Designing a minibinder against an abalone cholesterol transporter

The starting design is a helical minibinder of 63 residues, set against strands and loops of the NPC intracellular cholesterol transporter 2-like protein from Haliotis. All structures and binding changes here reflect a prediction model's assessment of each interface, not measurement.

Target: MEDLFAKKMESKLLTVAVLFGVLSIVHSQGPSWKPCDSSKYEGVVASVGTNATVTGGVVQLMKGTGVIFDVSFKTNIEVTSATAVVHGIIAGVAVPFPLDNPQACKDSGLTCPLKTGTGYKYKSVIPVKSYYPDVRLVVKWQLNDEKANIIWCVEMPAEIK

Starting design: QNFDFEKYQLENAREQFIQLFYFMKGQGMLTPEQVEKLEELIAKADPDNYEEMYKEFVEILRQ

In silico complex, binder last:
């Protein structure tokens, strides 16, 4: 009797978990991203995440907000300090978009020096100013070390609205 | 991913150039001469020739 009830409850829990799992995938799908073309990298990106709404792989950048992004990566070199740079590629034209905090070893989830072979999660806030244009773009996000070596560079499709 | 970045960039490229122009103008990033040349470019641009529009747009920005 108890085994039948436990089995029935487990089945219902699995059904609910599958439904929530499917709903979560549809609702919280991560951004499409790729490594930047033509750059030599001293690290490898495992994943990119965001708190923004993502539709069809495209990040929805809402004006007047700060959008959180995170990058999980490993470095092939030791890194004493790091600087983040963001560009928006609009119709092939690269436009710089300043970060409030480009110093990636401060308030970012990183503690420098970074060691080879260790997994790190870098977190940054990209400000989306209310005067930014309503455009589609590719966000190009790059992390450089103290010697201007590129640790990683990622591109993500986005739209500002 | 399997996202088509090239297609994404080329789709509606003329509209994106127009939006970029108004943004740069509104931010004071363009000289009066650049404004005139970009307005002319946007008015005459062939919507089917994005490569030529891109080249001319970038050349004007370099001035």
């Amino acid at each position: 009797m108890e085994d039948l009830f436990a089995k029935k409850m487990e089945s219902k829990l699995l059904t609910v978990a599958v439904l929530f799992g499917v709903l979560s995938i549809v609702h919280s799908q991560g951004p499409s991203w790729k490594p930047c073309d033509s750059s030599k990298y001293e690290g490898v990106v495992a994943s990119v995440g965001t708190n923004a709404t993502v539709t069809g792989g495209v990040v929805q950048l809402m004006k007047g907000t700060g959008v959180i992004f995170d990058v999980s990566f490993k470095t092939n070199i030791e890194v004493t300090s790091a600087t983040a740079v963001v560009h928006g590629i609009i119709a092939g034209v690269a436009v710089p978009f300043p970060l409030d905090n480009p110093q990636a070893c401060k308030d970012s989830g990183l503690t420098c020096p970074l060691k080879t072979g260790t997994g790190y999660k870098y977190k940054s806030v990209i400000p989306v100013k209310s005067y930014y244009p309503d455009v589609r773009l590719v966000v190009k996000w790059q992390l450089n070390d103290e010697k201007a070596n590129i640790i990683w560079c990622v591109e993500m499709p986005a739209e500002i609205k | 991913q399997n996202f088509d970045f090239e297609k994404y960039q080329l789709e509606n490229a003329r509209e994106q150039f127009i939006q970029l122009f108004y943004f740069m103008k509104g931010q004071g990033m363009l000289t009066p001469e650049q404004v005139e040349k970009l307005e002319e470019l946007i008015a005459k641009a062939d919507p089917d020739n994005y490569e030529e529009m891109y080249k001319e747009f970038v050349e004007i920005l370099r001035q």

The binder's Phe3, Phe5 and Tyr8, in and just before helix 1, gather around the target's Pro157. Helix 2 runs past the target's Ile90, Val93 and Tyr131 to Arg136, while helix 4 reaches its Gly92 and Val93. Each variant is compared with the parent sequence, the best design so far. Edited residues belong to the binder, and the residues they touch belong to the target.

The first variant changes phenylalanine 3 to tyrosine and phenylalanine 17 to glutamate. Phe3, in the opening loop, touches Ser32, Val58 and Pro157; Phe17, in helix 2, touches Ala91. The pair is predicted to bind far worse. No reliable placement emerges. A charge beside Ala91 may be costly, but either edit could be responsible.

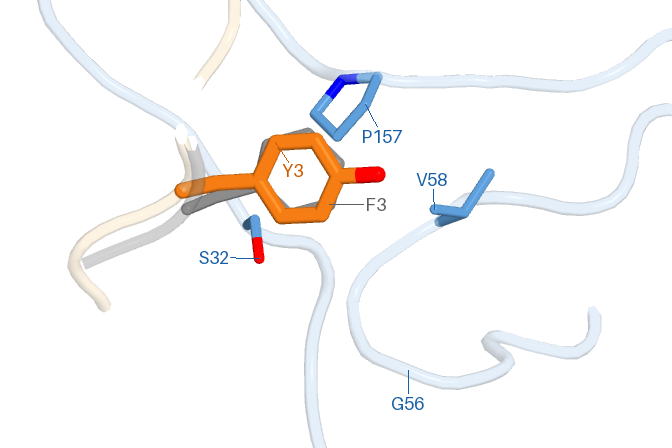
Phenylalanine 3 to tyrosine near the target's Ser32, Val58 and Pro157, with the old side chain gray, the new one orange and target residues blue. These views use one predicted model apiece and draw its polar contacts as dashes; the text counts only contacts that most of the models share.

Next come phenylalanine 23 to tyrosine and valine 58 to methionine. Phe23, in helix 2, lies against Tyr131, Tyr132 and Pro133, while Val58, in helix 4, grazes Val93. This variant outperforms in silico, and both edits are kept. Tyr23 also reaches Phe97, and the longer Met58 settles against Val93, so either may improve packing.

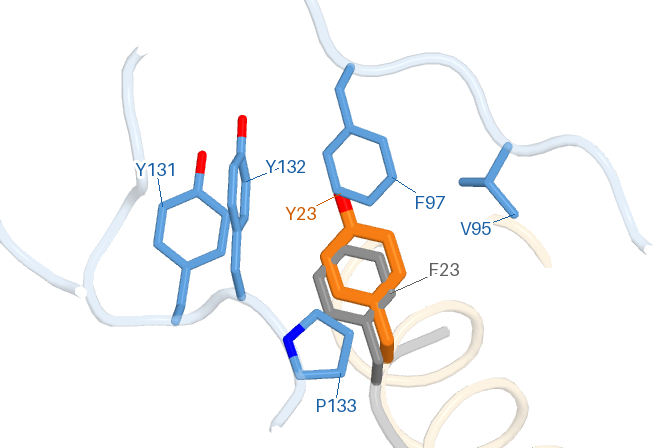
Phenylalanine 23 to tyrosine beside the target's Phe97, Tyr131, Tyr132 and Pro133.

In helix 2, leucine 20 to lysine accompanies glutamine 27 to leucine. Leu20 rests on Ile90 and Val93, and Gln27 on Tyr131. The result is a large predicted loss. The binder has no dependable position, plausibly because lysine brings charge to a nonpolar patch, though the edits are not separated.

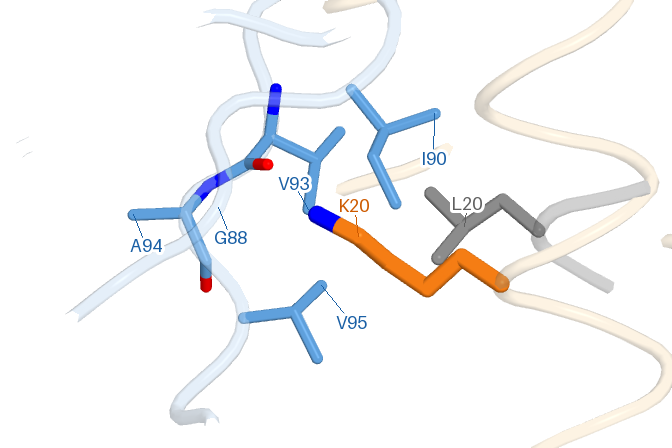
Leucine 20 to lysine, overlaid on the parent's pose near the target's Ile90 and Val93.

Another variant combines phenylalanine 5 to alanine with glutamine 27 to serine. Phe5 spans Trp33, Lys34, Val138 and Glu155 to Pro157; Gln27 meets Tyr131. These edits are expected to reduce affinity sharply. Ala5 only brushes the surface, Ser27 makes no lasting contact, and the binder's Phe3 shifts toward Trp33 and Lys34. The smaller side chains probably leave too much surface uncovered.

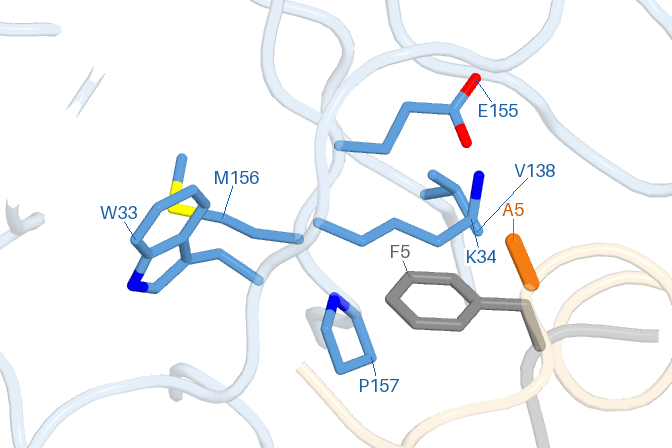
Phenylalanine 5 to alanine among the target's Trp33, Lys34, Val138 and Pro157.

Tyrosine 8 to phenylalanine removes a hydroxyl. Tyr8 touches Val58, Arg136 and Pro157, and hydrogen bonds to the Ala158 backbone and, through its own backbone, to Arg136. The edit is computed to be strongly unfavorable. The model cannot place this variant with confidence, so any link to the hydroxyl's bond with Ala158 is tentative.

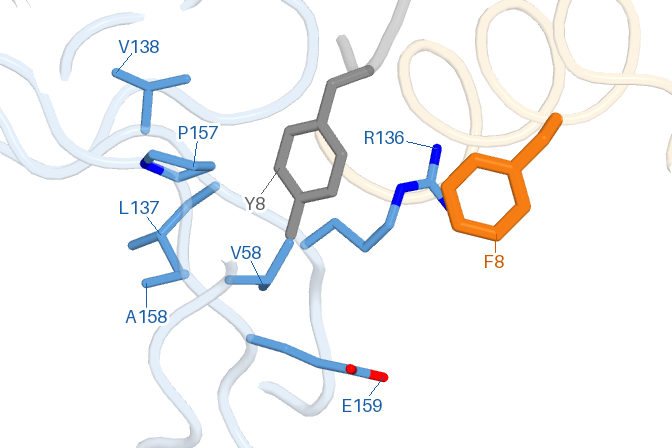
Tyrosine 8 to phenylalanine, overlaid on the parent's pose near the target's Arg136, Pro157 and Ala158.

Glutamine 19 to lysine alters a helix 2 residue resting on Val135. It is predicted to bind better and joins the parent sequence. Lys19 keeps that contact and adds a hydrogen bond to the Asp134 backbone. Its reach and positive charge likely suit this acidic loop position.

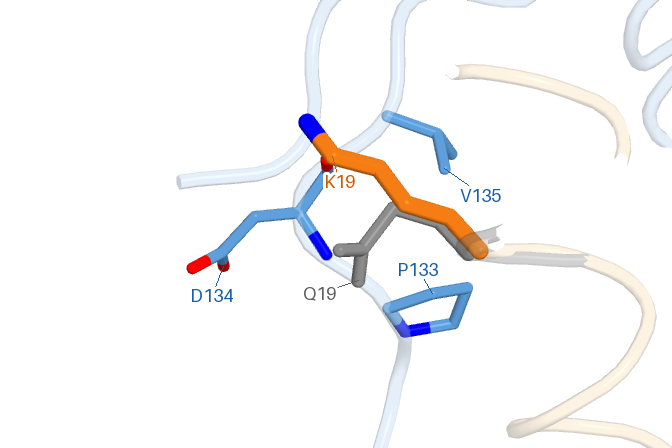
Glutamine 19 to lysine beside the target's Asp134 and Val135.

Tyrosine 8 to phenylalanine returns, now with Lys19 present and Tyr8 making the same contacts as before. Predicted binding is essentially unchanged, and the parent sequence stands. Phe8 loses the Ala158 bond but keeps the others and adds packing on Leu137 and Val138. The hydroxyl is therefore dispensable here, and the contacts do not explain why the two backgrounds differ.

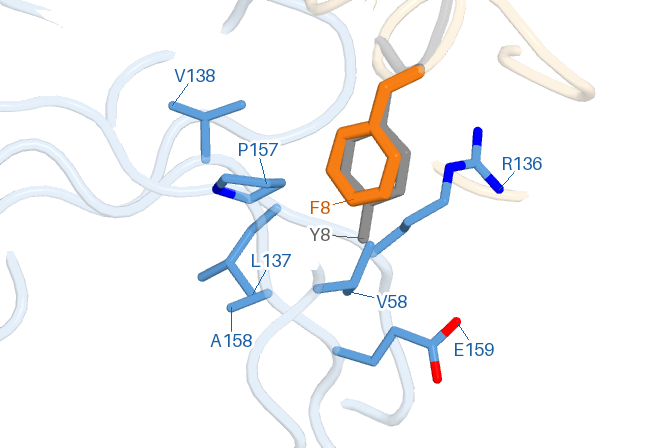
Tyrosine 8 to phenylalanine among the target's Arg136, Leu137, Val138 and Pro157.

Tyrosine 23 to phenylalanine reverses an earlier edit, at a ring now touching Tyr131, Tyr132 and Pro133. The variant underperforms in silico. Phe23 touches the same residues, while the binder's Glu11 trades a backbone hydrogen bond to Arg136 for a salt bridge. The comparison favors the hydroxyl, although no specific bond accounts for it.

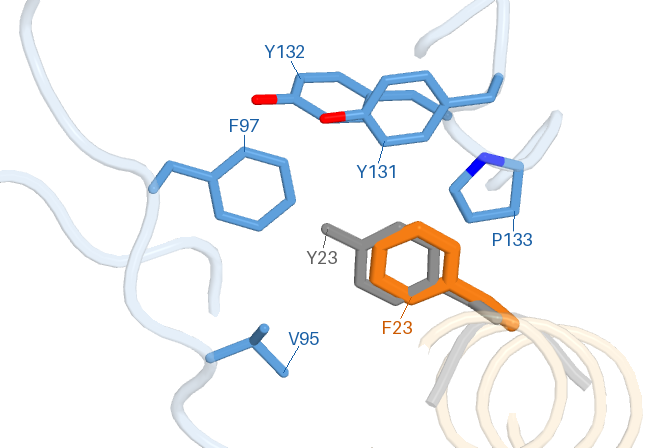
Tyrosine 23 to phenylalanine beside the target's Tyr131, Tyr132 and Pro133.

Phenylalanine 5 to leucine is paired with lysine 19 to histidine. Phe5 fills its broad site between Trp33 and Pro157, and Lys19 touches Val135 and bonds to Asp134. A large loss is predicted. Leu5 covers less surface, His19 touches the loop without the hydrogen bond, and the binder's Gln9 loses its bond to Ile89. Both the missing ring and the missing amine may matter.

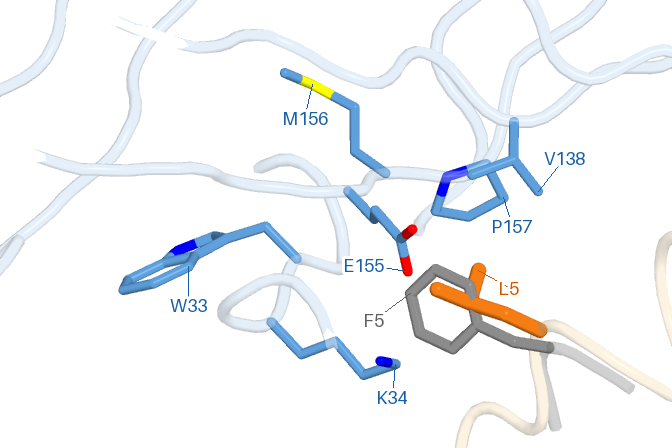
Phenylalanine 5 to leucine near the target's Lys34, Val138, Glu155 and Pro157.

In helix 4, tyrosine 54 to arginine replaces a ring lying over Gly92 and Val93. The edit is computed to be about neutral and is not kept. Arg54 touches only Gly92, while the binder's Gln9 gains a bond to the Ala91 backbone. These changes may offset each other.

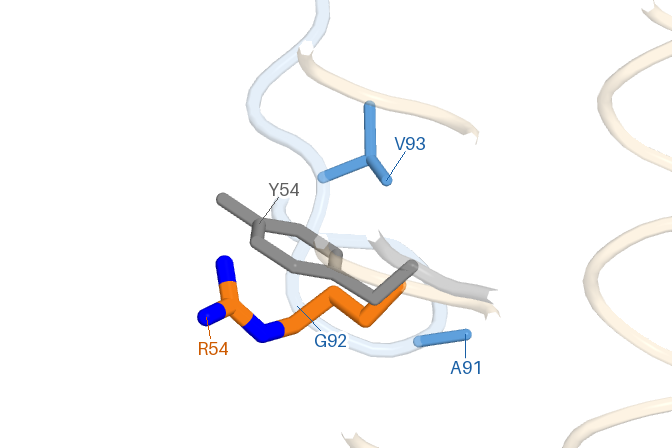
Tyrosine 54 to arginine beside the target's Gly92 and Val93.

Phenylalanine 3 to tyrosine now accompanies tyrosine 23 to tryptophan. Phe3 touches Ser32, Val58 and Pro157, and Tyr23 touches Tyr131 to Pro133. Together they are predicted to bind much worse. Tyr3 keeps its contacts, whereas Trp23 leaves Tyr131 and reaches Val95 and Phe97. The bulkier ring may fit poorly, but Tyr3 appears in an earlier predicted loss too.

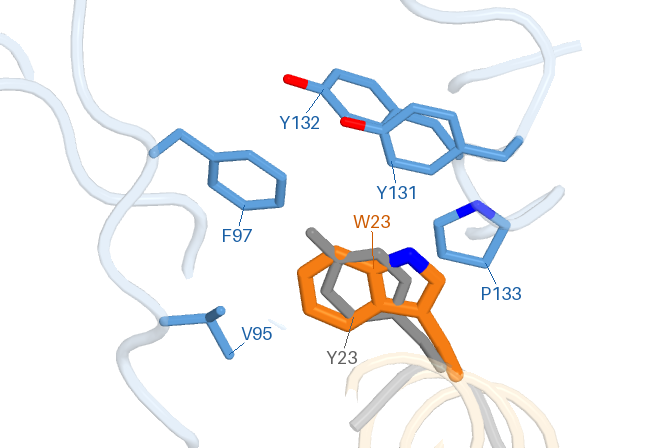
Tyrosine 23 to tryptophan near the target's Val95, Phe97, Tyr132 and Pro133.

The next edits are glutamine 16 to arginine and tyrosine 23 to leucine. Gln16, in helix 2, touches Val135 and Arg136 and bonds to the latter's backbone; Tyr23 lies on Tyr131 to Pro133. Affinity is expected to fall steeply. No convincing arrangement is found. Arg16 might repel the target's Arg136, and leucine lacks a flat face for the aromatic loop.

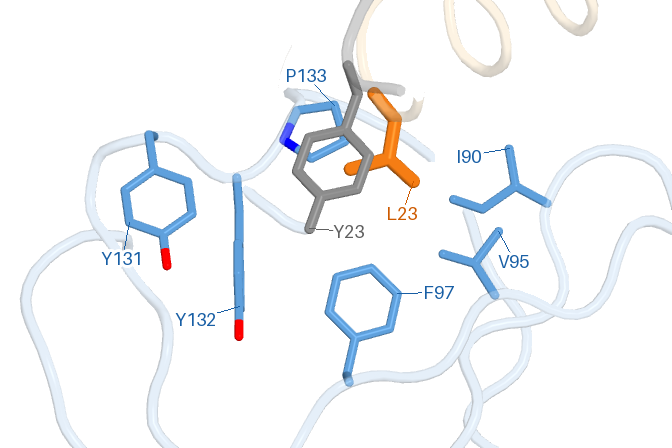
Tyrosine 23 to leucine, overlaid on the parent's pose near the target's Tyr131, Tyr132 and Pro133.

At the same positions, with the same starting contacts, come glutamine 16 to tyrosine and tyrosine 23 to arginine. This variant underperforms greatly in silico. The binder sits differently, with Tyr16 on Ala94 and Pro96, and Arg23 on Ala91 and Val93. One or both original residues probably help hold helix 2 in place.

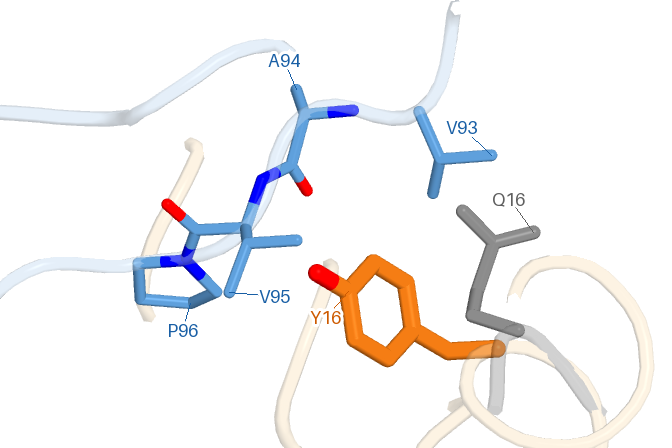
Glutamine 16 to tyrosine near the target's Ala94 and Pro96, with the old binder overlaid on the new pose.

Leucine 10 to arginine changes a helix 1 residue with no persistent target contact. It is expected to enhance affinity and is carried forward. Arg10 also stays clear of the target, so contacts offer no explanation. A charged side chain may simply suit a solvent-facing position.

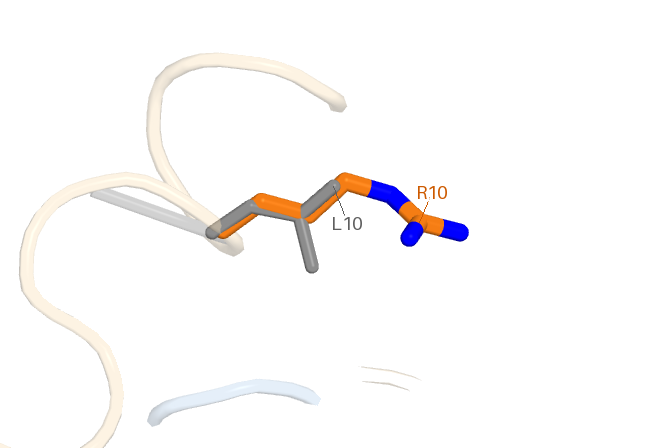
Leucine 10 to arginine, with no target residue close enough to draw.

Phenylalanine 5 to tyrosine is combined with tyrosine 8 to phenylalanine. Phe5 occupies its usual site, and Tyr8 packs from Val58 to Pro157, including Leu137 and Val138, and bonds to Arg136 and Ala158. The pair gives a predicted gain, and both enter the parent sequence. Tyr5 gives up Trp33 and Met156 but bonds to the Glu155 backbone, while Phe8 loses only the Ala158 bond. The binder's Gln9 also bonds to Ala91. The new hydroxyl plausibly helps, though it is not tested alone.

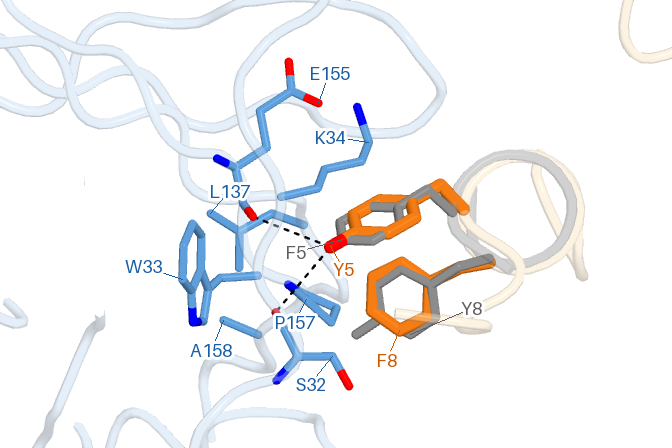
Phenylalanine 5 to tyrosine and tyrosine 8 to phenylalanine near the target's Lys34, Glu155, Pro157 and Ala158.

Tyrosine 5 to aspartate comes with phenylalanine 17 to serine. Tyr5 touches Lys34, Val138, Glu155 and Pro157, and Phe17 covers Ala91. The combination is computed to be highly unfavorable. Its placement is uncertain. Both edits remove aromatic surface, and Asp5 may also repel the target's Glu155.

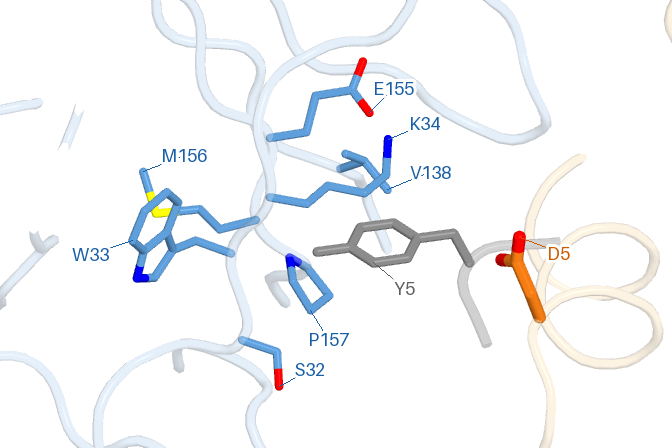
Tyrosine 5 to aspartate, overlaid on the parent's pose near the target's Lys34, Val138 and Glu155.

Leucine 20 to glutamate replaces a side chain nestled against Ile90, Val93 and Val95. It is predicted to bind far worse. Again no trustworthy complex forms. This lone edit suggests that the nonpolar patch resists burying a charge, consistent with the lysine variant.

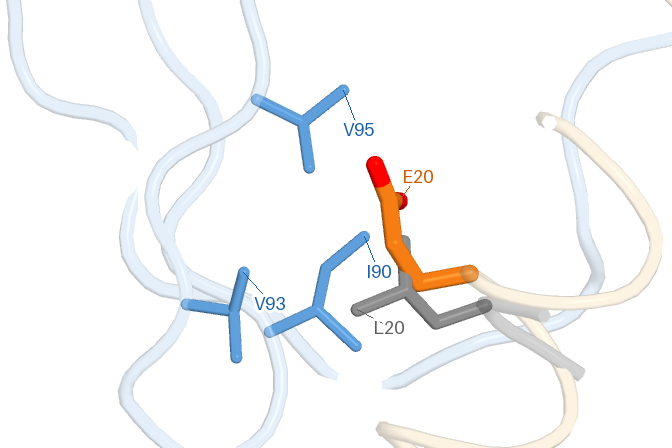
Leucine 20 to glutamate, overlaid on the parent's pose near the target's Ile90, Val93 and Val95.

The best design carries Tyr5, Phe8, Arg10, Lys19, Tyr23 and Met58. It is predicted to bind far better than the start, with a confidently modelled interface.

Final design: QNFDYEKFQRENAREQFIKLFYYMKGQGMLTPEQVEKLEELIAKADPDNYEEMYKEFMEILRQ

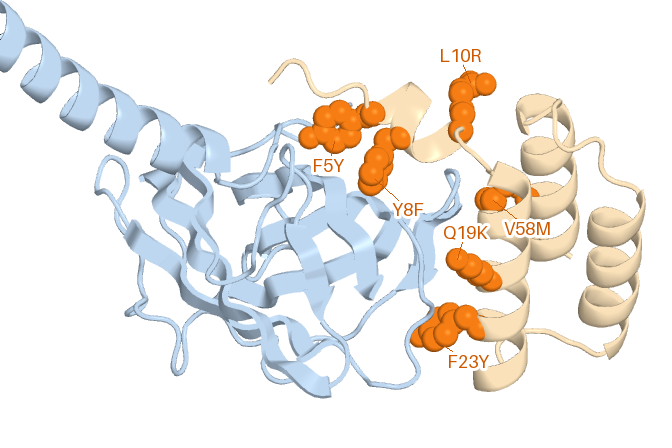
The final complex, with the target pale blue, the binder pale orange and side chains that differ from the start as orange spheres.

For this target, the predictions favor aromatic rings at binder positions 3, 5 and 8 around the target's Pro157, with Tyr5 and Phe8 the best pairing tried. Along helix 2, they favor leucine at 20 against the target's Ile90, Val93 and Val95, lysine at 19 beside its Asp134, and tyrosine at 23 against its Tyr131 to Pro133. The binder's Gln16, Phe17, Gln27 and Met58 are worth retaining, although evidence for them comes only from paired edits. Away from the interface, arginine is preferred to leucine at 10, while position 54 tolerates tyrosine or arginine. The clearest thing to avoid is charge at 20, followed by small or nonaromatic side chains at 5, 17 and 23.